# Mutations in a minibinder against ribosomal protein uS11

The starting design was a 72-residue, three-helix minibinder that laid its first two helices across the strands and neighboring loops of small ribosomal subunit protein uS11 from Prochlorococcus marinus. All structures and binding outcomes described here were computed, and none was measured.

Target sequence: MAKPTKKTGSKKTKRNVPNGVAHIQSTFNNTIVSIADTAGEVIAWSSAGASGFKGARKGTPFAAQTAAEAAARRALEQGMRQIEVLVRGPGSGRETAIRALQVAGLEITLIRDVTPLPHNGCRRPKRRRV

Starting binder sequence: QSPRSKLIRKLFEEAIEAPEEELDILLDFIEDAMEQAEELGDDMTEEEAARILEEGERRFEERLRRYRAENQ

Here is the predicted structure of the unmutated complex.
């Protein structure tokens, strides 16, 4: 039988995405890390909850580290090498998540605290009570 | 842009813009929605994406309403 191994095309997961943006959303109770390409498509994500932490443990620096490591590993598999980091929230894990991205092998070119900024520079002055 | 990509982008855009009070509650529902999207994979349809978003928004609003009632 001729080998059907040539059906490897669209099933591969590698996208060769060398540059991107990581968003770290960290509160006292959870940390979510997402990594997107320059077009805004999220290519990798994880969170303290997705990493198996429950309850109060989701708000720990270790849970944030684990979430960041998982997201970074998936981004690296897709060829990502350099990221900008946009961080939000008061959680104790935000710095440990940033460091975990760097230790995993992503080069961080910029770190910015975006809490709480309008998306895309649009202003939202109508929100009076929040 | 695929339905999965649109859903995921919308979820994280909402986290970026959420008021501080809402962020904790919102993250739980984002986790749930993302896990459903991962289970469905790249073949997720527009209808499935809309269902995930609608369910998440409804549960988020209910929990936010309860949170506000308990704190007032």
């Amino acid at each position: 039988m001729a080998k059907p191994t040539k059906k490897t095309g669209s099933k591969k997961t590698k996208r060769n995405v060398p540059n991107g943006v990581a968003h770290i959303q960290s509160t006292f109770n959870n940390t979510i890390v997402s990594i997107a390409d320059t077009a805004g498509e999220v290519i990798a994500w994880s969170s303290a909850g997705a990493s198996g932490f429950k309850g109060a443990r989701k708000g720990t620096p270790f849970a944030a580290q684990t979430a960041a490591e998982a997201a970074a590993r998936r981004a690296l598999e897709q060829g990502m090498r350099q990221i900008e980091v946009l961080v939000r929230g008061p959680g104790s894990g935000r710095e440990t998540a940033i460091r975990a991205l760097q230790v995993a092998g992503l080069e961080i070119t910029l770190i910015r605290d975006v809490t709480p900024l309008p998306h895309n520079g649009c202003r939202r002055p109508k929100r009076r009570r929040v | 842009q695929s339905p999965r990509s649109k859903l995921i982008r919308k979820l994280f855009e909402e986290a970026i813009e959420a008021p501080e009070e809402e962020l904790d509650i919102l993250l739980d529902f984002i986790e749930d929605a993302m896990e459903q999207a991962e289970e469905l994979g790249d073949d997720m349809t527009e209808e499935e994406a809309a269902r995930i978003l609608e369910e998440g928004e409804r549960r988020f609003e209910e929990r936010l309403r309860r949170y506000r009632a308990e704190n007032q």

On binder helix 1, I8 and F12 together covered a largely nonpolar patch formed by target I32, S34, V42 and W45. Around the turn into helix 2, the binder's backbone and E20 held target R88. Helix 2 then ran back across the surface, setting L23, L27 and M34 against target T27, I32 and W45, respectively, while its acidic residues reached target K58 and R74. Each variant was made from the best design so far, called the template.

1. E17Q left predicted binding essentially unchanged and was not kept. This position, at the end of binder helix 1, only grazed target R88 as either glutamate or glutamine. The acid had formed no salt bridge with that arginine, so removing its charge probably gave up little.

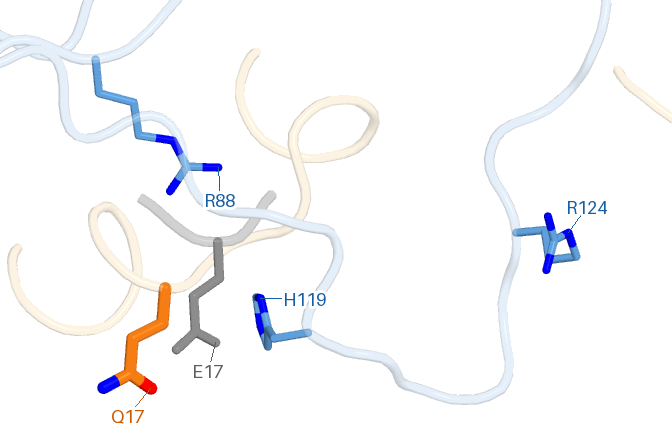
E17Q is shown with target R88, H119 and R124, with the old side chain in gray, the new one in orange and target residues in blue. Dashes in these pictures mark polar contacts in a single prediction; the discussion ignores those that don't recur across predictions.

2. E35M was predicted to strengthen binding, and this variant became the template. The glutamate on binder helix 2 had only brushed target W45 and A50, whereas methionine settled against A50. A flexible, nonpolar side chain plausibly suited that methyl group better than a carboxylate did. Nearby, binder E31 gained contact with target G49, and binder I30 lost contact with target I32.

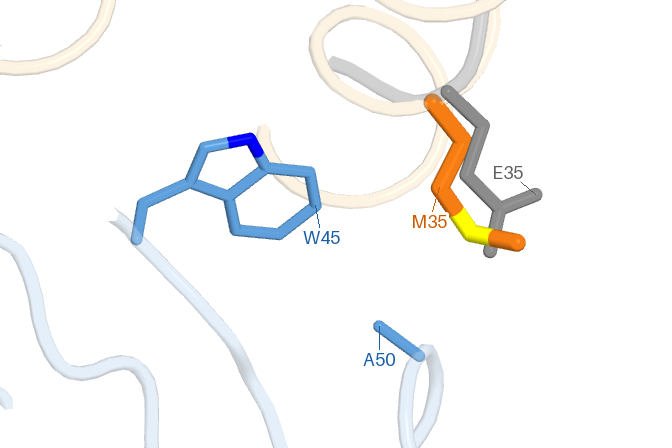
E35M is shown beside target W45 and A50.

3. With F12M, the modelled interaction got stronger, and the mutation was carried forward. Phenylalanine on binder helix 1 had lain against target I32, S34, V42 and W45. Methionine retained only S34, while binder A15 picked up contact with target Q25. The smaller footprint does not readily explain the gain, although a slimmer, more flexible side chain may have let the helix seat more comfortably.

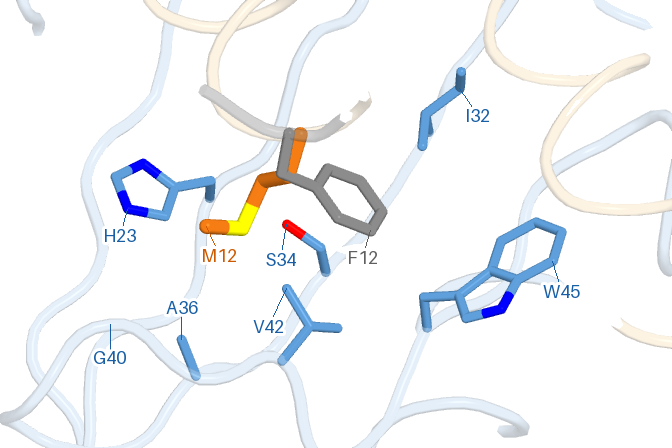
F12M is shown among target residues including I32, S34, V42 and W45.

4. E14D+L26R came out level with the template in the prediction and was set aside. Binder E14 had skimmed R129 and V130 at the target's C terminus, and the shorter aspartate made no lasting contact. Position 26 on helix 2 stayed clear of the target as either residue. The hydrogen bond from binder D28 to target N30 disappeared without an evident net cost.

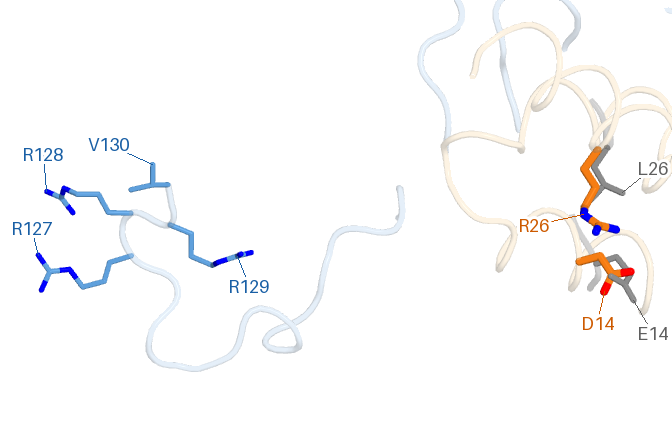
E14D+L26R is shown with target R127, R128, R129 and V130.

5. L27M was computed to be neutral, so leucine stayed. From binder helix 2, leucine had rested against target Q25, N30 and I32. Methionine preserved those contacts and extended to target T27 and T31. Touching more residues brought no advantage, perhaps because leucine already filled the useful space and methionine has more flexibility to lose on binding.

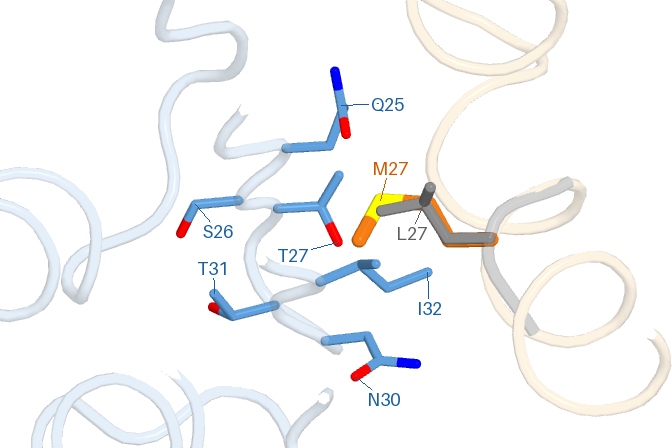
L27M is shown against the target segment that includes Q25, T27, N30, T31 and I32.

6. L23A+L27M came out behind in the prediction and was dropped. Binder L23, early in helix 2, had leaned on target T27 and R88, but alanine scarcely reached T27. M27 made the same contacts as when tried alone. Since that mutation had been neutral, the lost packing at position 23 was the likelier cause. Other contacts changed too, with binder S5 engaging target E41 and V42, and binder R9 losing its hydrogen bond to the backbone of target A39.

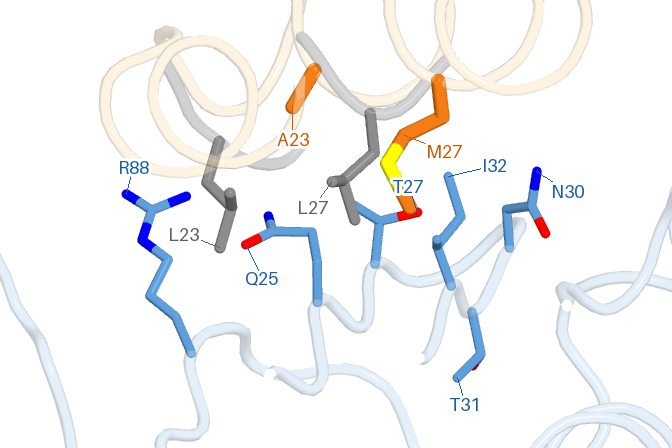
L23A+L27M is shown with target Q25, T27, N30, I32 and R88.

7. F60M was predicted to diminish binding, and the template stood. Neither residue at this site on binder helix 3 had a persistent contact with the target. Binder D28 lost its hydrogen bond to target N30, but that had also happened in the neutral fourth variant, so the contacts offer little explanation. The aromatic ring may have supported the binder's own fold.

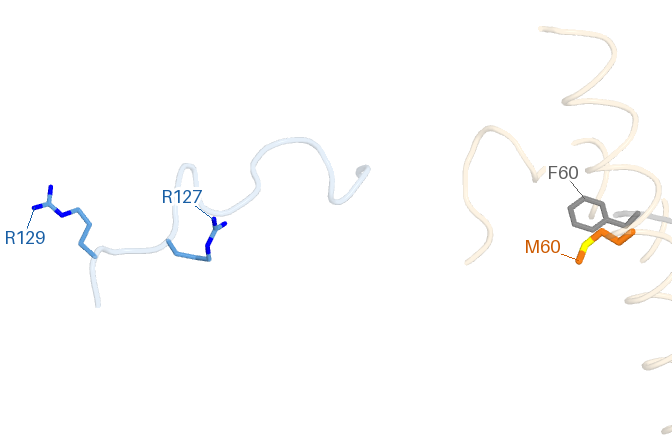
F60M is shown with target R127 and R129.

8. M12F+E22F weakened the modelled interaction and was not retained. Restoring phenylalanine at binder position 12 brought back its contacts with target I32, V42 and W45 alongside S34, while position 22 on helix 2 engaged the target neither before nor after. The result agreed with the earlier preference for M12, although a contribution from E22F could not be excluded.

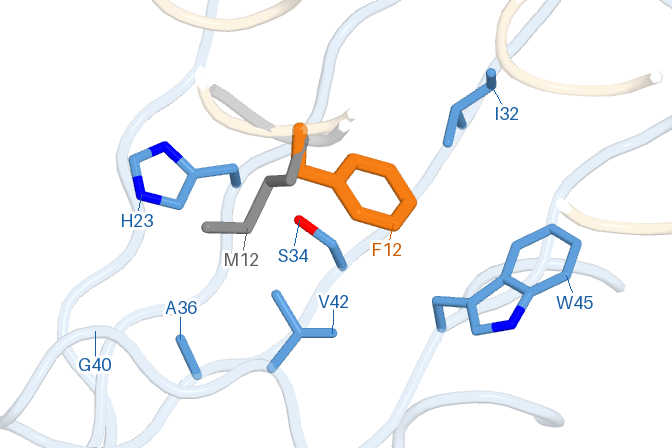
M12F is shown with target H23, I32, S34, V42 and W45.

9. E22L made no appreciable difference to predicted binding, and glutamate remained. Neither side chain held a stable contact with the target from this spot near the start of binder helix 2. With no surface to rest against, the leucine presumably had little to offer.

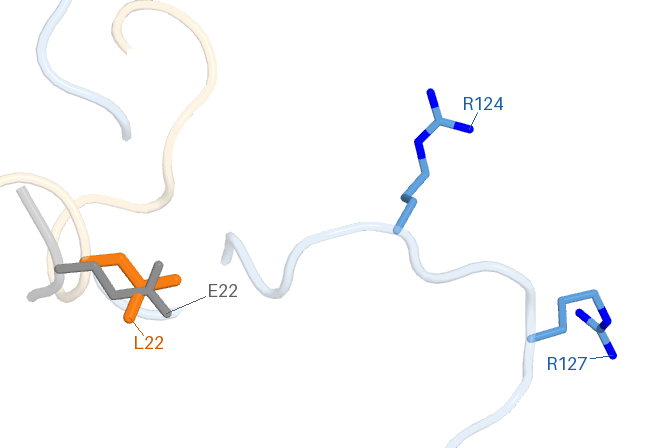
E22L is shown with target R124 and R127.

10. R9F+E14M was computed to be unfavorable and went no further. On binder helix 1, R9 had hydrogen-bonded to the backbone of target A39 and lain against G40. Phenylalanine contacted target A36, G40 and V42 but could not donate that bond, and M14 lost the glutamate's faint contact with the target's tail. Binder R4 and S5 gained hydrogen bonds to the backbone of target V42, while binder I16 left target H23. Losing the arginine's polar anchor may have mattered, but neither mutation was tested alone.

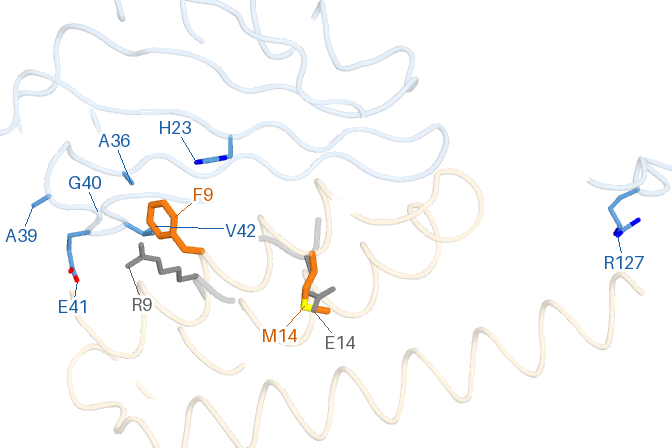
R9F+E14M is shown with target residues including A36, A39, G40, V42 and R127.

11. For I16H+L53W, the modelled interaction was about as strong as before, and neither mutation was adopted. Histidine at binder position 16 exchanged the isoleucine's contact with target H23 for one with V114, keeping the backbone hydrogen bond to target R88. On helix 3, L53 had lightly touched target V130, and tryptophan found no regular partner. The changes looked like an even trade.

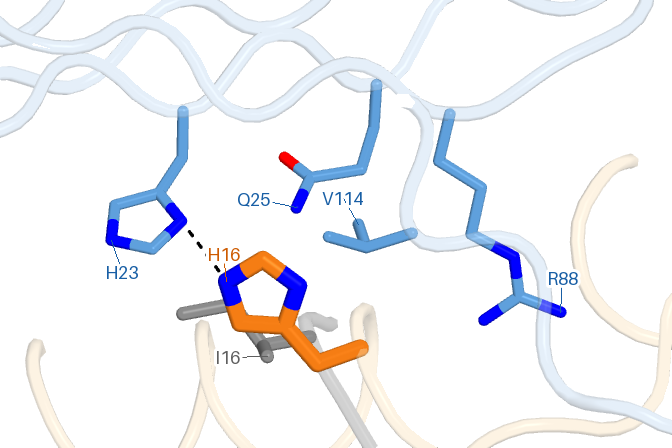
I16H is shown with target H23, Q25, R88 and V114.

12. M34V was predicted to weaken binding sharply and was rejected. Both side chains touched target W45 from binder helix 2, but with valine, binder E38 lost its hydrogen bond to that tryptophan and binder D28 lost its bond to target N30. A new contact between binder M12 and target W45 did not make up the difference. Short, beta-branched valine probably fitted the indole less well, and it is also less suited to a helix than methionine.

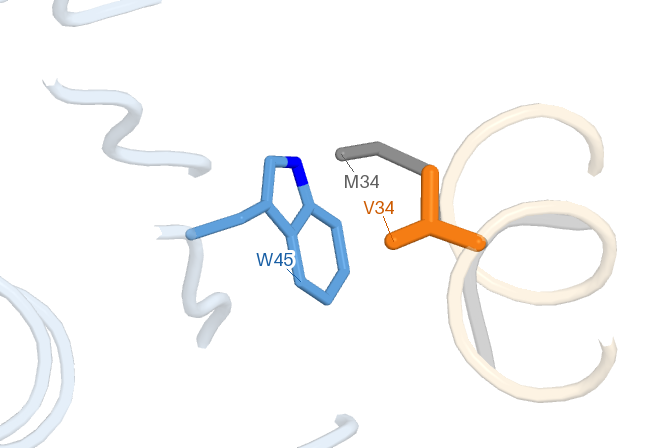
M34V is shown next to target W45.

13. E31L came out far behind in the prediction, leaving the template as it was. From the middle of binder helix 2, the glutamate had hydrogen-bonded to target N30, S47 and the backbone of G49, and formed a salt bridge with target K58. Leucine offered only nonpolar contact with target I32 and S47. The binder shifted on the surface, its L27 parting from target Q25 and its M35 from target A50. The carboxylate therefore seemed both to satisfy a polar pocket and to hold the helix in position.

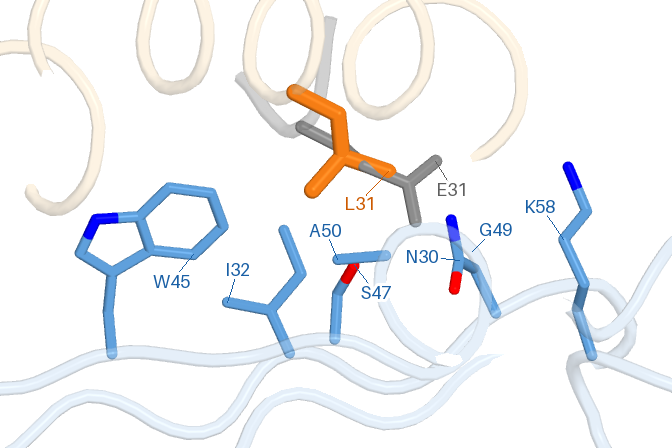
E31L is shown among target N30, I32, S47, G49 and K58.

14. L27A made the modelled interaction much weaker and was discarded. Where the binder's leucine had fitted against target Q25, N30 and I32, alanine made only glancing contact with T27, N30 and I32. Helix 1 contacts also rearranged, with binder M12 reaching target H23 and binder R9 releasing target A39. Given that methionine had been tolerated, this site appeared to need a sizeable nonpolar side chain, and a methyl group probably left a cavity.

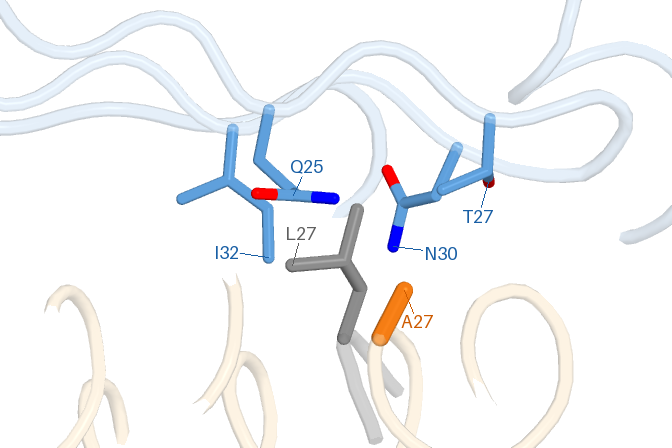
L27A is shown with target Q25, T27, N30 and I32.

15. I8L+I16D was predicted to boost binding, and both mutations entered the template. On binder helix 1, L8 kept the contact with target V42 and added W45. D16 replaced nonpolar contact with target H23 by hydrogen bonds to H23 and Q25, while its backbone still bound target R88. Binder M12 also gained contact with target H23. Leucine plausibly suited the hydrophobic patch and aspartate its polar border, but their contributions could not be separated.

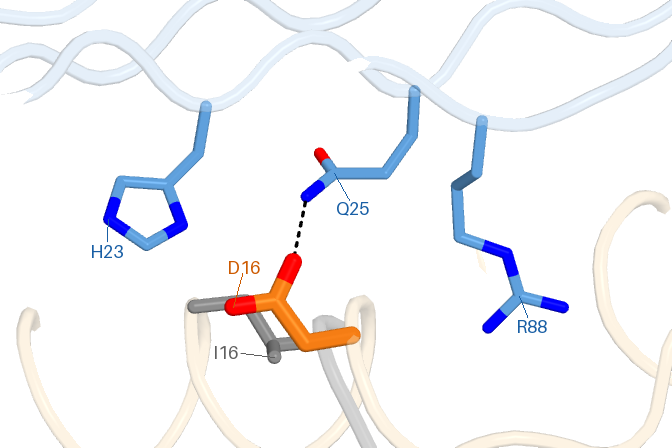
I16D is shown with target H23, Q25 and R88.

16. E54N neither strengthened nor weakened predicted binding to any clear degree, and it was not carried forward. This position on binder helix 3 had no sustained contact with the target as glutamate or asparagine, consistent with its charge mattering little to the interface.

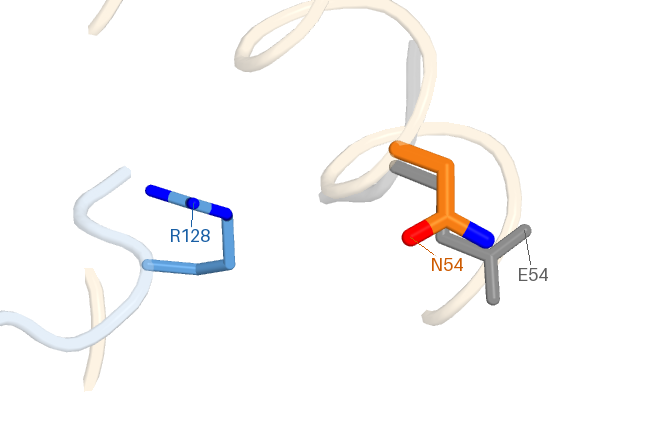
E54N is shown with target R128.

17. With L23Q, the modelled interaction got weaker, so leucine was retained. Glutamine still lay against target T27 and R88 and even added a hydrogen bond to R88, while binder E31 gained one to the backbone of target A50. However, binder D24 lost its packing against target T27, and binder L8 lost target W45. Together with the L23A-containing variant, this suggested that nonpolar bulk was worth more here than an extra hydrogen bond.

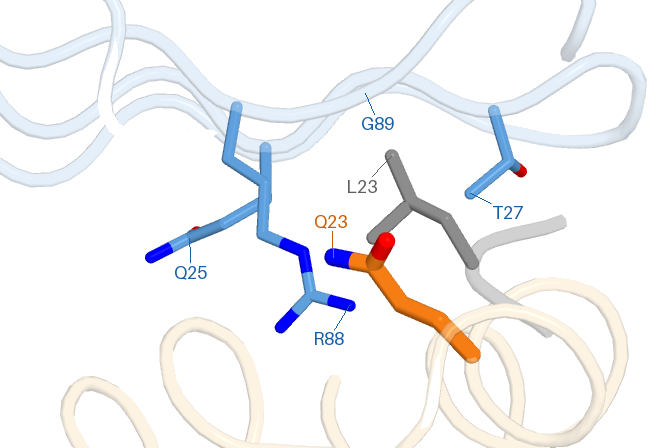
L23Q is shown with target Q25, T27, R88 and G89.

18. F60L was computed to be unfavorable, and phenylalanine stayed. This helix 3 position remained off the interface, so target contacts did not account for the loss. Both methionine and leucine had now fallen short, suggesting that the larger ring helped brace the binder's helices.

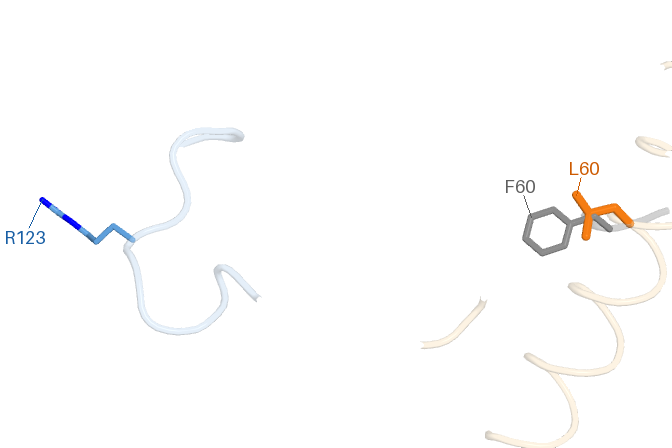
F60L is shown with target R123.

The best design overall was variant 15, which carried I8L+F12M+I16D+E35M. It came out far ahead of the starting design in the prediction, and its interface was modelled with confidence.

Final binder sequence: QSPRSKLLRKLMEEADEAPEEELDILLDFIEDAMMQAEELGDDMTEEEAARILEEGERRFEERLRRYRAENQ

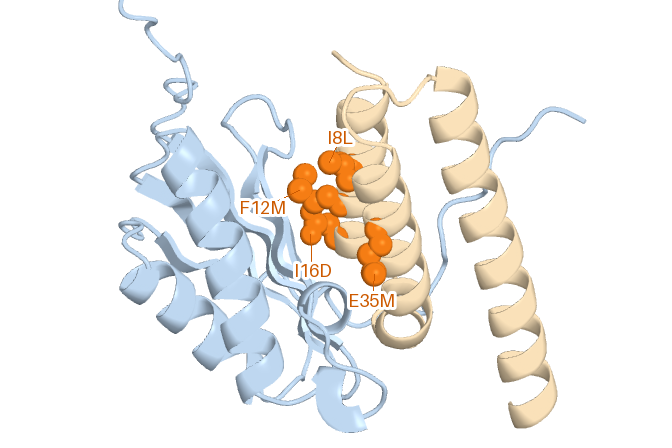
The whole final complex is shown with the target in pale blue, the binder in pale orange and the side chains that differ from the start as orange spheres.

Against this target, the predictions favored a binder anchored through helix 2. The largest losses came from changing E31, whose carboxylate met target N30, S47, G49 and K58; L27, which filled the space by target Q25, N30 and I32; and M34, which lay against target W45. Position 27 accepted leucine or methionine. Leucine was preferred at binder position 23, against target T27 and R88, and methionine over glutamate at position 35, beside target A50 and W45. Binder E20, D28 and E38 formed salt bridges with target R88, K58 and R74, respectively, although no variant tested them.

On helix 1, the predictions favored methionine over phenylalanine at position 12, and the pairing of leucine at 8, on target V42 and W45, with aspartate at 16, bonded to target H23 and Q25. They argued against shrinking binder L27 to alanine, putting valine at 34, replacing the acid at 31 with leucine, making position 23 small or polar, and introducing R9F+E14M. Single mutations at the peripheral binder positions 17, 22 and 54 brought no predicted benefit, whereas F60 was best left in place even though it lay outside the interface.